Client: Which surface does this minibinder cover? The target is the ATP synthase F1 delta subunit from an unclassified Roseburia, possibly just one domain of it.

Target: MTQTAINYAKALHELNISRESMRTVEEIIKTVPTVSEVLEAPIISKEEKRRVTDRIFPEETRSFIKLLCDYDRADQLLNICEAYEIEYRRIHHILKAEIYSAKPLGDEKKQEIEKFLQEKYPDMTCQLSYEIEKKLMGGTLIKAGNMEYDNSYEGRLHQLELKLTGR

Starting binder: QEEEEEKEEYKKEFRKYYIEAMIFLIFLEILSDGDNGRIEEKREEVEEFYEDIINSGEEPTEEQLEKKEEYKDKLRQAVKKKIYQ

Structure prediction before any mutation:
């Protein structure tokens, strides 16, 4: 992430460009990497890039994306989308929490985790995502901010190993 | 249960294919002086293929998966010709 991308992201927030629109832009370029190739290609005229932009991207983002193309900065678009999300979460006190488990979690366990995070981070709004990681074998691993809460079998075995070796 | 999860997974993959193909056709329309009637025919083929898969209620066959990849690659290569020539 570059300082240039951070500065563009802050400008987008000042212009009140919506989170939904910026997420749509990010989804498009991640799903279809060729979009970025077209916007970056020197052989594609700026007029053609503007026409592509008008057909593909949300209306409120089009002037910004055209500006990037005009200045040959379209290579930064993905970085800008990522910086926008980080800045959005900072401004709105949102904690992004990733929950990993070997098997899909039931609703009761999901509510337990949400309550745990709400108690740990009472001043934050938690944004939870649930992912399957079969390497865990059992239990859960929660990554929230700079913290990890590892209650997986792999994590428990590793902690036991450390105690037995004195580390 | 497992069948339902597999059905949802392949639907996500084919939705991604549909989005990619439609965007590639937009590129060809804008970047090509070619036959827009041919591009519209290809668009209809993509829509029909996608709808057949999504509405079937069955997992796609290996032949359908191969057709998906082959057609996507043809469209991608046509777009890349415009980018790199």
């Amino acid at each position: 992430m570059t300082q240039t991308a951070i500065n563009y992201a802050k400008a987008l927030h000042e212009l009140n460009i919506s989170r939904e629109s910026m997420r749509t832009v990010e989804e498009i370029i991640k799903t279809v990497p060729t979009v970025s190739e077209v916007l970056e290609a020197p052989i594609i005229s700026k007029e053609e890039k503007r026409r592509v932009t008008d057909r593909i991207f949300p209306e409120e983002t089009r002037s910004f994306i055209k500006l990037l193309c005009d200045y040959d900065r379209a290579d930064q678009l993905l970085n800008i989308c990522e910086a926008y999300e980080i800045e959005y979460r900072r401004i709105h006190h949102i904690l992004k929490a990733e929950i990993y488990s070997a098997k899909p979690l039931g609703d009761e366990k999901k509510q337990e985790i949400e309550k745990f995070l709400q108690e740990k981070y009472p001043d934050m709004t938690c944004q939870l995502s649930y992912e399957i990681e079969k390497k865990l074998m059992g239990g859960t691993l929660i990554k929230a901010g700079n913290m990890e809460y590892d209650n997986s079998y792999e994590g428990r075995l590793h902690q036991l190993e450390l105690k037995l070796t004195g580390r | 249960q497992e069948e339902e999860e597999e059905k949802e997974e392949y639907k996500k993959e084919f939705r991604k294919y549909y989005i990619e193909a439609m965007i590639f056709l937009i590129f060809l329309e804008i970047l090509s002086d070619g036959d827009n009637g041919r591009i519209e025919e290809k668009r209809e083929e993509v829509e029909e293929f996608y709808e057949d898969i999504i509405n079937s209620g069955e997992e796609p066959t290996e032949e359908q998966l191969e057709k998906k990849e082959e057609y996507k690659d043809k469209l991608r290569q046509a777009v890349k010709k415009k980018i790199y020539q």

Consultant: It covers a largely helical patch where the target's Val32, Val35, Val38, Ile44, Val52 and Ile56 form a greasy surface, bordered by threonines and the charged Glu37, Glu48, Arg51 and Arg55. All structures and binding effects here are predictions from modelled interfaces, not measurements. Each trial alters the best design so far, called the reference.

Client: What happens in the first trial, with E20P, F27L and L31V?

Consultant: The variant is predicted to bind worse, so the starting design remains the reference. All three positions lie in the binder's first helix. Leu27 meets the same target residues as Phe27 (Thr34, Val35, Val38, Val52 and Ile56), but with less bulk. The shorter Val31 keeps the target's Ile44 and loses Glu48. Pro20 still touches the target's Val32, though proline can distort a helix, and the binder's Lys16 leaves Thr31. Any of these could contribute.

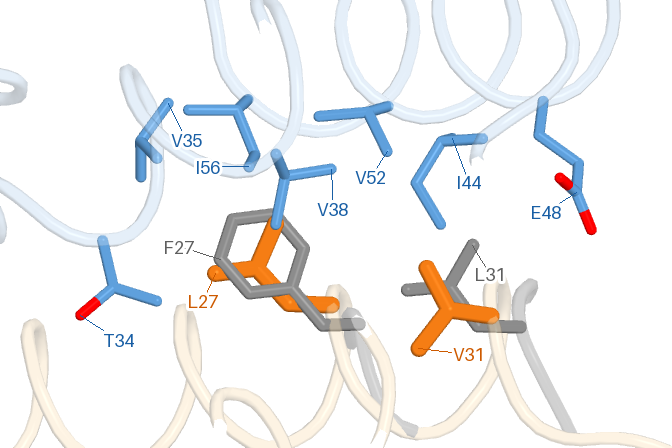
F27L and L31V near the target's Val35, Val38, Ile44 and Glu48, with old side chains gray, new ones orange and target residues blue. Dashes in these pictures mark polar contacts in a single prediction; the text follows the consensus of the predictions, so the two can differ.

Client: What about F27Y with R76Y?

Consultant: The pair is computed to be strongly unfavorable, and no reliable binding arrangement emerges. Arg76, in the binder's third helix, only grazes the target's Thr34, whereas Phe27 sits among hydrophobic side chains. A hydroxyl there may lack room or a hydrogen-bonding partner, but that is an inference.

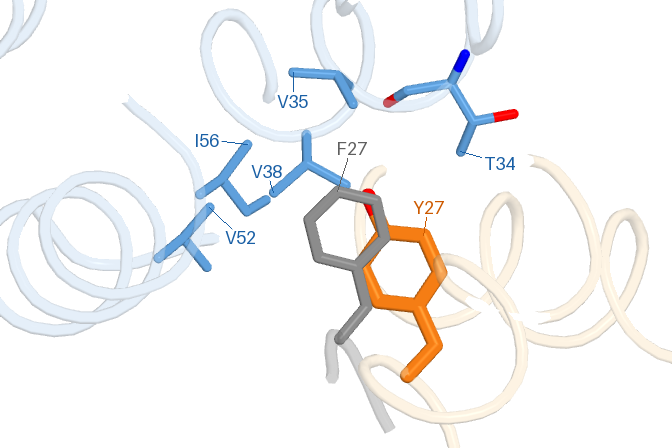
F27Y, laid onto the earlier design's pose, beside the target's Val35, Val38, Val52 and Ile56.

Client: And F27Y alongside E29M and L31D?

Consultant: This is expected to be a much weaker binder, again with an uncertain placement. Besides altering the aromatic ring, it removes the charge that lets the binder's Glu29 form a salt bridge with the target's Arg55. It also puts an acid where Leu31 rests against the target's Ile44 and Glu48, risking both charge burial and repulsion.

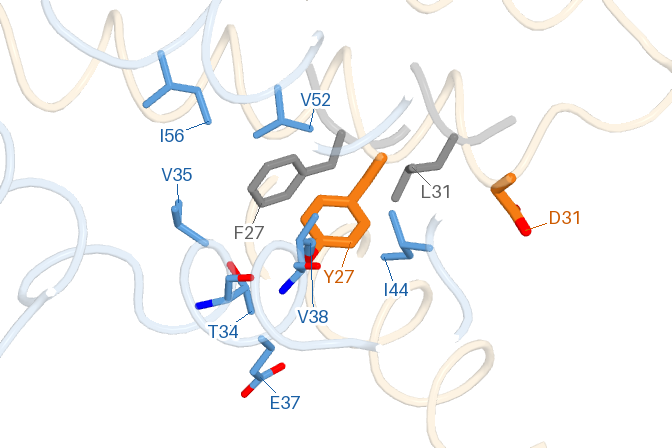
F27Y and L31D near the target's Val35, Val38, Ile44 and Val52.

Client: How do I19L, K74E and K80R fare?

Consultant: They are predicted to strengthen binding, and all three enter the reference. In the first helix, Leu19 settles against the target's Thr31, which Ile19 only brushes. In the third, Arg80 forms a salt bridge with the target's Glu37, which Lys80 scarcely reaches, while the binder's Ile83 loses its contact with that glutamate. Position 74 has no lasting contact either way. Arginine's longer reach is a plausible explanation, though no substitution is tested alone.

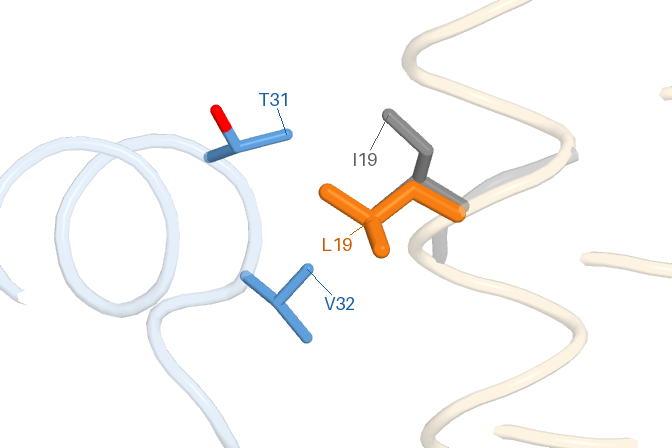
I19L beside the target's Thr31 and Val32.

Client: What do E20V and I83Y do?

Consultant: Binding is predicted to be much worse, with no trustworthy model of the complex. In the reference, Glu20 lies against the target's Val32, and Ile83, in the third helix, against Val38. Valine is shorter than glutamate and less suited to a helix, while tyrosine may be too large for the isoleucine's space.

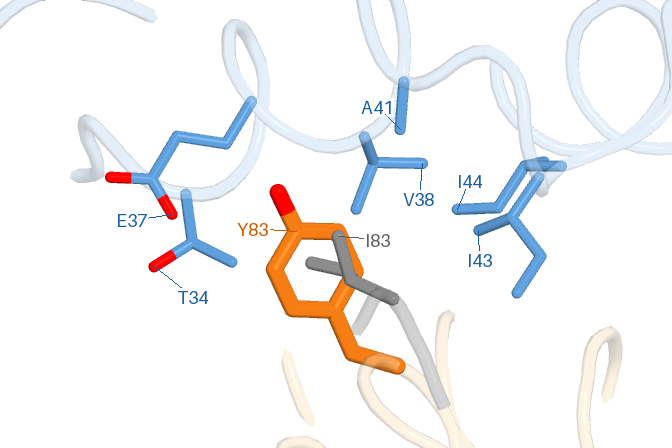
I83Y near the target's Glu37, Val38, Ala41 and Ile43.

Client: Suppose the trial is E20Q, F27W and I83V.

Consultant: That combination is predicted to be very harmful, and the binder's position becomes uncertain. Tryptophan may overfill the space Phe27 occupies among the target's valines. However, Gln20 also removes a charge beside the target's Val32, and Val83 shortens the side chain facing Val38, so the ring cannot take sole blame.

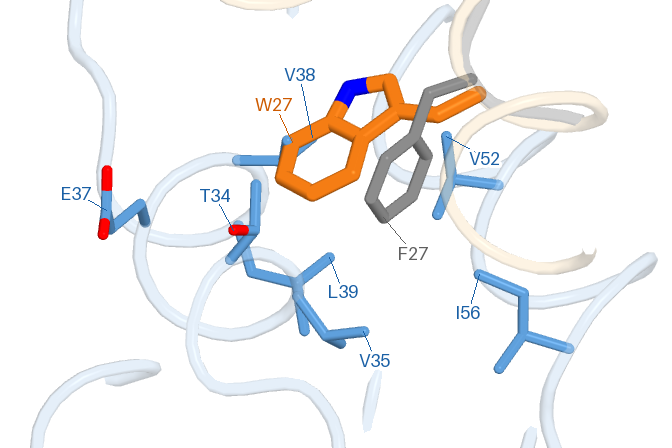
F27W, laid onto the earlier design's pose, among the target's Val35, Val38, Val52 and Ile56.

Client: How about I23A, I30W and R80Y?

Consultant: A far weaker binder is expected, without a dependable pose. In the reference's first helix, Ile23 covers the target's Val32 and Val35, and Ile30 fits against Glu48, Arg51 and Val52. Alanine probably leaves a gap, and tryptophan may crowd its neighbors. Tyr80 also lacks the positive charge needed to pair with the target's Glu37.

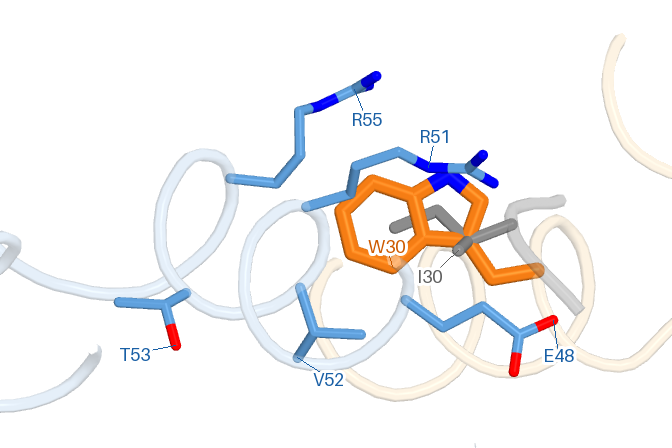
I30W beside the target's Glu48, Arg51, Val52 and Arg55.

Client: What comes of E5Y with D33P?

Consultant: This variant is predicted to bind better and becomes the reference. Neither position touches the target consistently, before or after, so the contacts do not explain the gain. Tyr5 is early in the first helix and Pro33 is in the loop following it. Proline might stiffen that loop, and the pair removes negative charge from an acidic binder, but both ideas are conjecture.

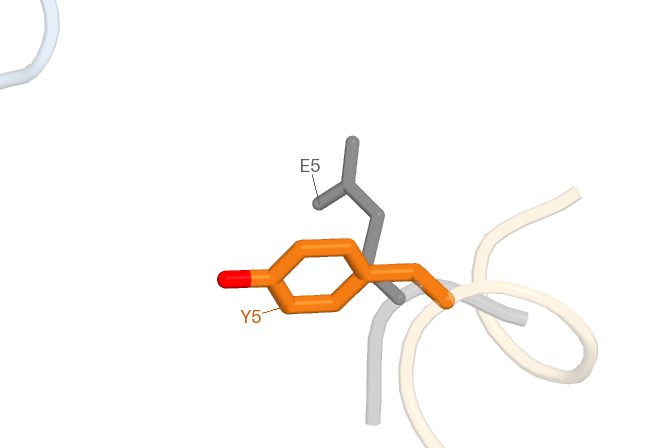
E5Y, with no target residue close enough to be drawn.

Client: And L19R, E20D and F27H?

Consultant: They are computed to be highly unfavorable, leaving the docking in doubt. Leu19 only skims the target's Thr31 in the current reference, and Asp20 shortens the side chain lying on Val32. Histidine offers a smaller, polar ring where Phe27 meets the target's Val35, Val38 and Val52, which seems the likeliest problem.

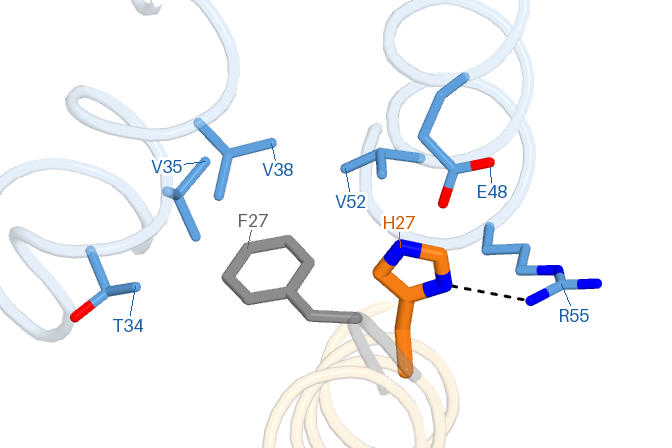
F27H among the target's Thr34, Val35, Val38 and Val52.

Client: What is the result of Q1S with I26D?

Consultant: The pair is predicted to weaken binding. The binder's first residue stays clear of the target in both forms. In the first helix, Ile26 lies against the target's Arg55 and Ile56; Asp26 keeps Arg55 and adds a salt bridge to it, but gives up Ile56. The new ion pair apparently does not repay the lost hydrophobic contact and the cost of stripping water from a charge.

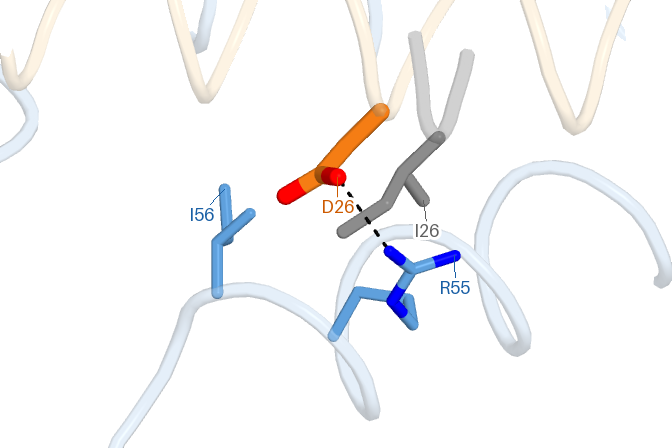
I26D beside the target's Arg55 and Ile56.

Client: What about F24Y, I30D and I83L?

Consultant: These are predicted to bind far worse, and no convincing complex forms in the model. Phe24, in the first helix, covers the target's Val32 and Thr34, where an added hydroxyl may fit poorly. Asp30 would put a charge by the target's Val52 and Glu48, although Arg51 is also near. Leu83 reshapes the side chain touching Glu37 and Val38. Their effects cannot be separated.

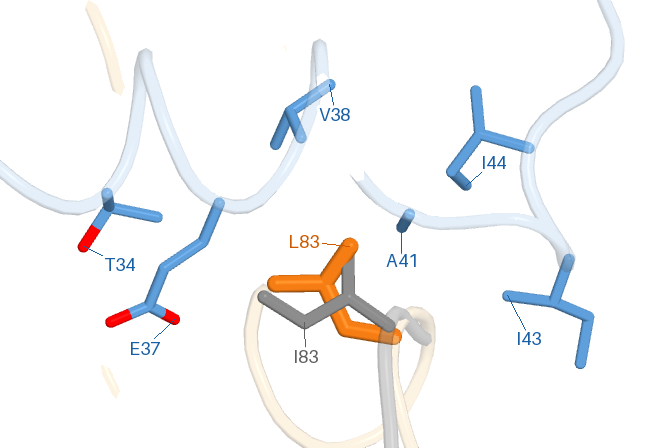
I83L near the target's Glu37, Val38, Ala41 and Ile43.

Client: How does I26D do when paired with V79I?

Consultant: It is expected to be a much weaker binder. Asp26 again trades the target's Ile56 for a salt bridge with Arg55. In the third helix, Ile79 presses on the target's Thr34, which Val79 hardly meets. Meanwhile, the binder's Phe27 loses Thr34 and Tyr84 loses its hydrogen bond to Glu37, so the extra bulk may shift neighboring contacts.

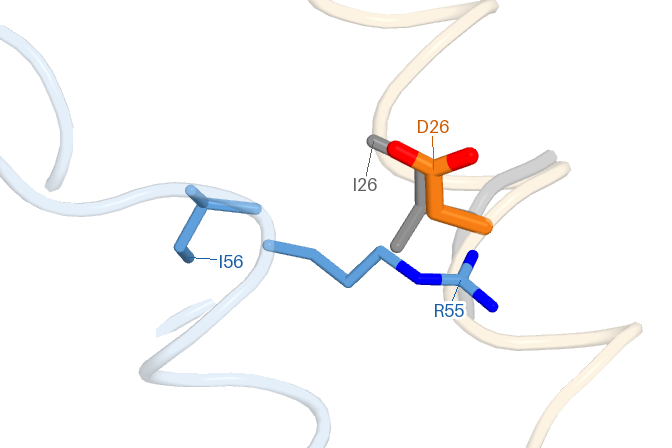
I26D with the target's Arg55 and Ile56.

Client: And I26D with G37E?

Consultant: That pairing is predicted to weaken binding greatly. Asp26 makes the same exchange, and the binder's Ile83 gains a contact with the target's Ala41. The binder's position 37, in its second helix, has no persistent target contact as either residue. The contacts leave the size of the loss unexplained, though replacing glycine could disturb the binder's own shape.

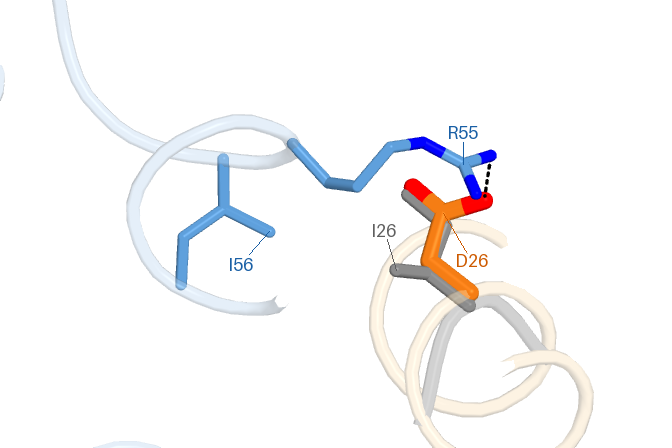
I26D next to the target's Arg55 and Ile56.

Client: What happens with K16T and L31N?

Consultant: The change is computed to be very unfavorable, with no well-defined pose. Lys16, in the first helix, lies against the target's Thr31, which a short threonine may not reach. Asparagine is about leucine's size but polar, so it probably suits the target's Ile44 less well than Leu31 does.

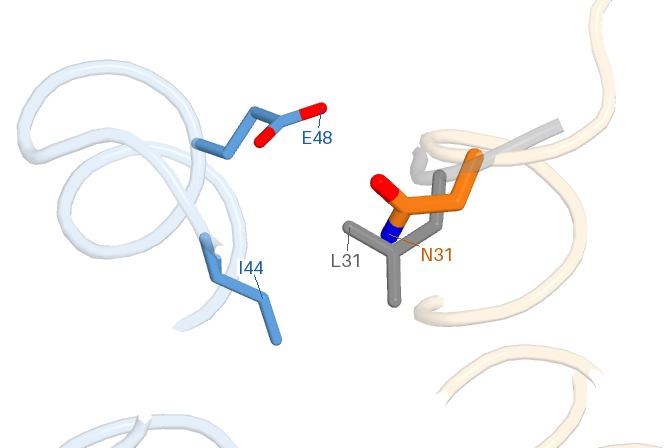
L31N beside the target's Ile44 and Glu48.

Client: How about F24H, E29P and L31M?

Consultant: Together they are predicted to be very harmful. His24 gains a hydrogen bond to the target's Thr34 but loses Val32. Pro29 gives up the salt bridge with the target's Arg55 and may bend the first helix. Met31 keeps the target's Ile44 without Glu48, and the binder's Phe27 loses Thr34. The added hydrogen bond seems a poor exchange for all that.

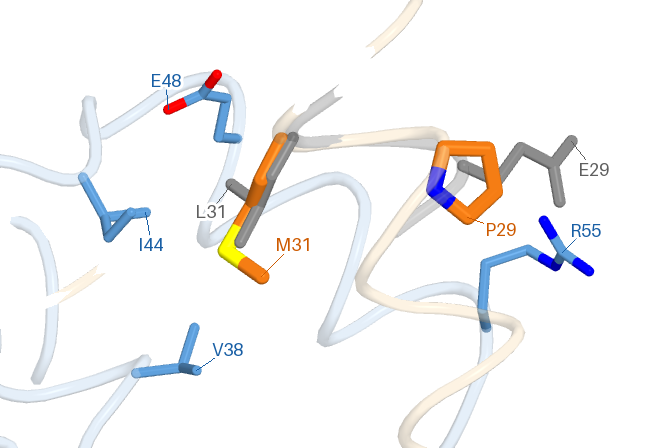
L31M and E29P near the target's Val38, Ile44, Glu48 and Arg55.

Client: What do D35Q and Y84N do?

Consultant: They are predicted to be harmless, leaving binding about the same, and the reference stands. The binder's position 35 is in a loop with no regular target contact either way. Near the binder's end, Asn84 loses the hydrogen bond Tyr84 makes to the target's Glu37. That bond may be dispensable, perhaps because Arg80 also engages the glutamate.

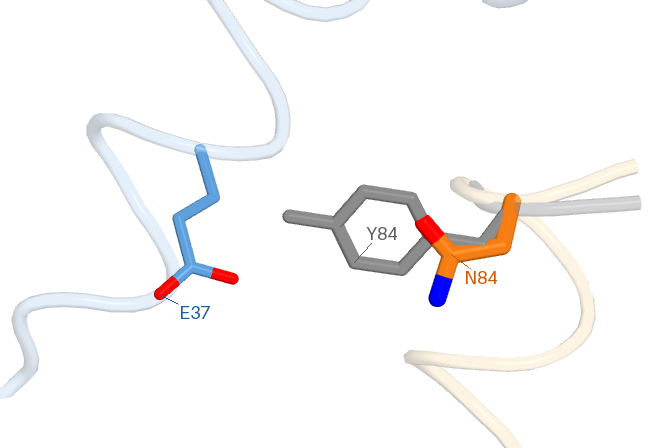
Y84N beside the target's Glu37.

Client: Which design comes out best overall?

Consultant: The one carrying E5Y, I19L, D33P, K74E and K80R. It is predicted to bind far better than the start, and its interface is modelled with confidence.

Final binder: QEEEYEKEEYKKEFRKYYLEAMIFLIFLEILSPGDNGRIEEKREEVEEFYEDIINSGEEPTEEQLEKKEEYKDELRQAVRKKIYQ

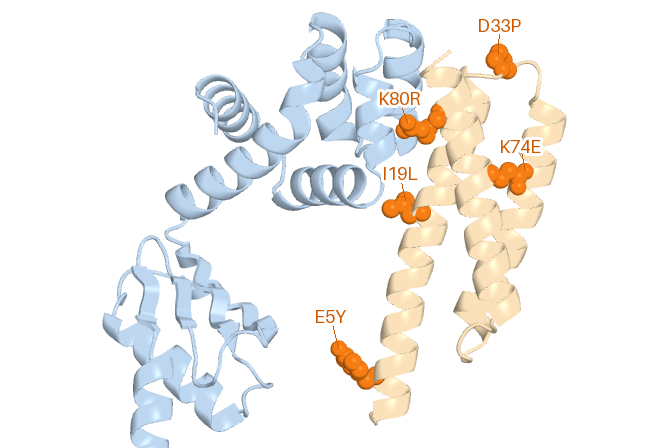
The whole final complex, with the target pale blue, the binder pale orange and side chains that differ from the start as orange spheres.

Client: So what does this target want from a binder?

Consultant: The predictions favor a hydrophobic face on the binder's first helix: Phe27 among the target's Val35, Val38 and Val52, Ile23 and Phe24 over Val32, Ile26 on Ile56, Ile30 on Val52, and Leu31 on Ile44. From the third helix, Ile83 covers the target's Val38. Around that face, they favor the binder's Glu29 pairing with Arg55, Arg80 pairing with Glu37, and the long Lys16 and Glu20 resting on Thr31 and Val32. The hydrogen bond from Tyr84 looks optional.

Because every trial combines substitutions, these preferences are inferred. The predictions argue against changing the size or polarity of Phe27, placing proline within the first helix, and swapping hydrophobic interface residues for polar or charged ones, even when that adds a salt bridge or hydrogen bond.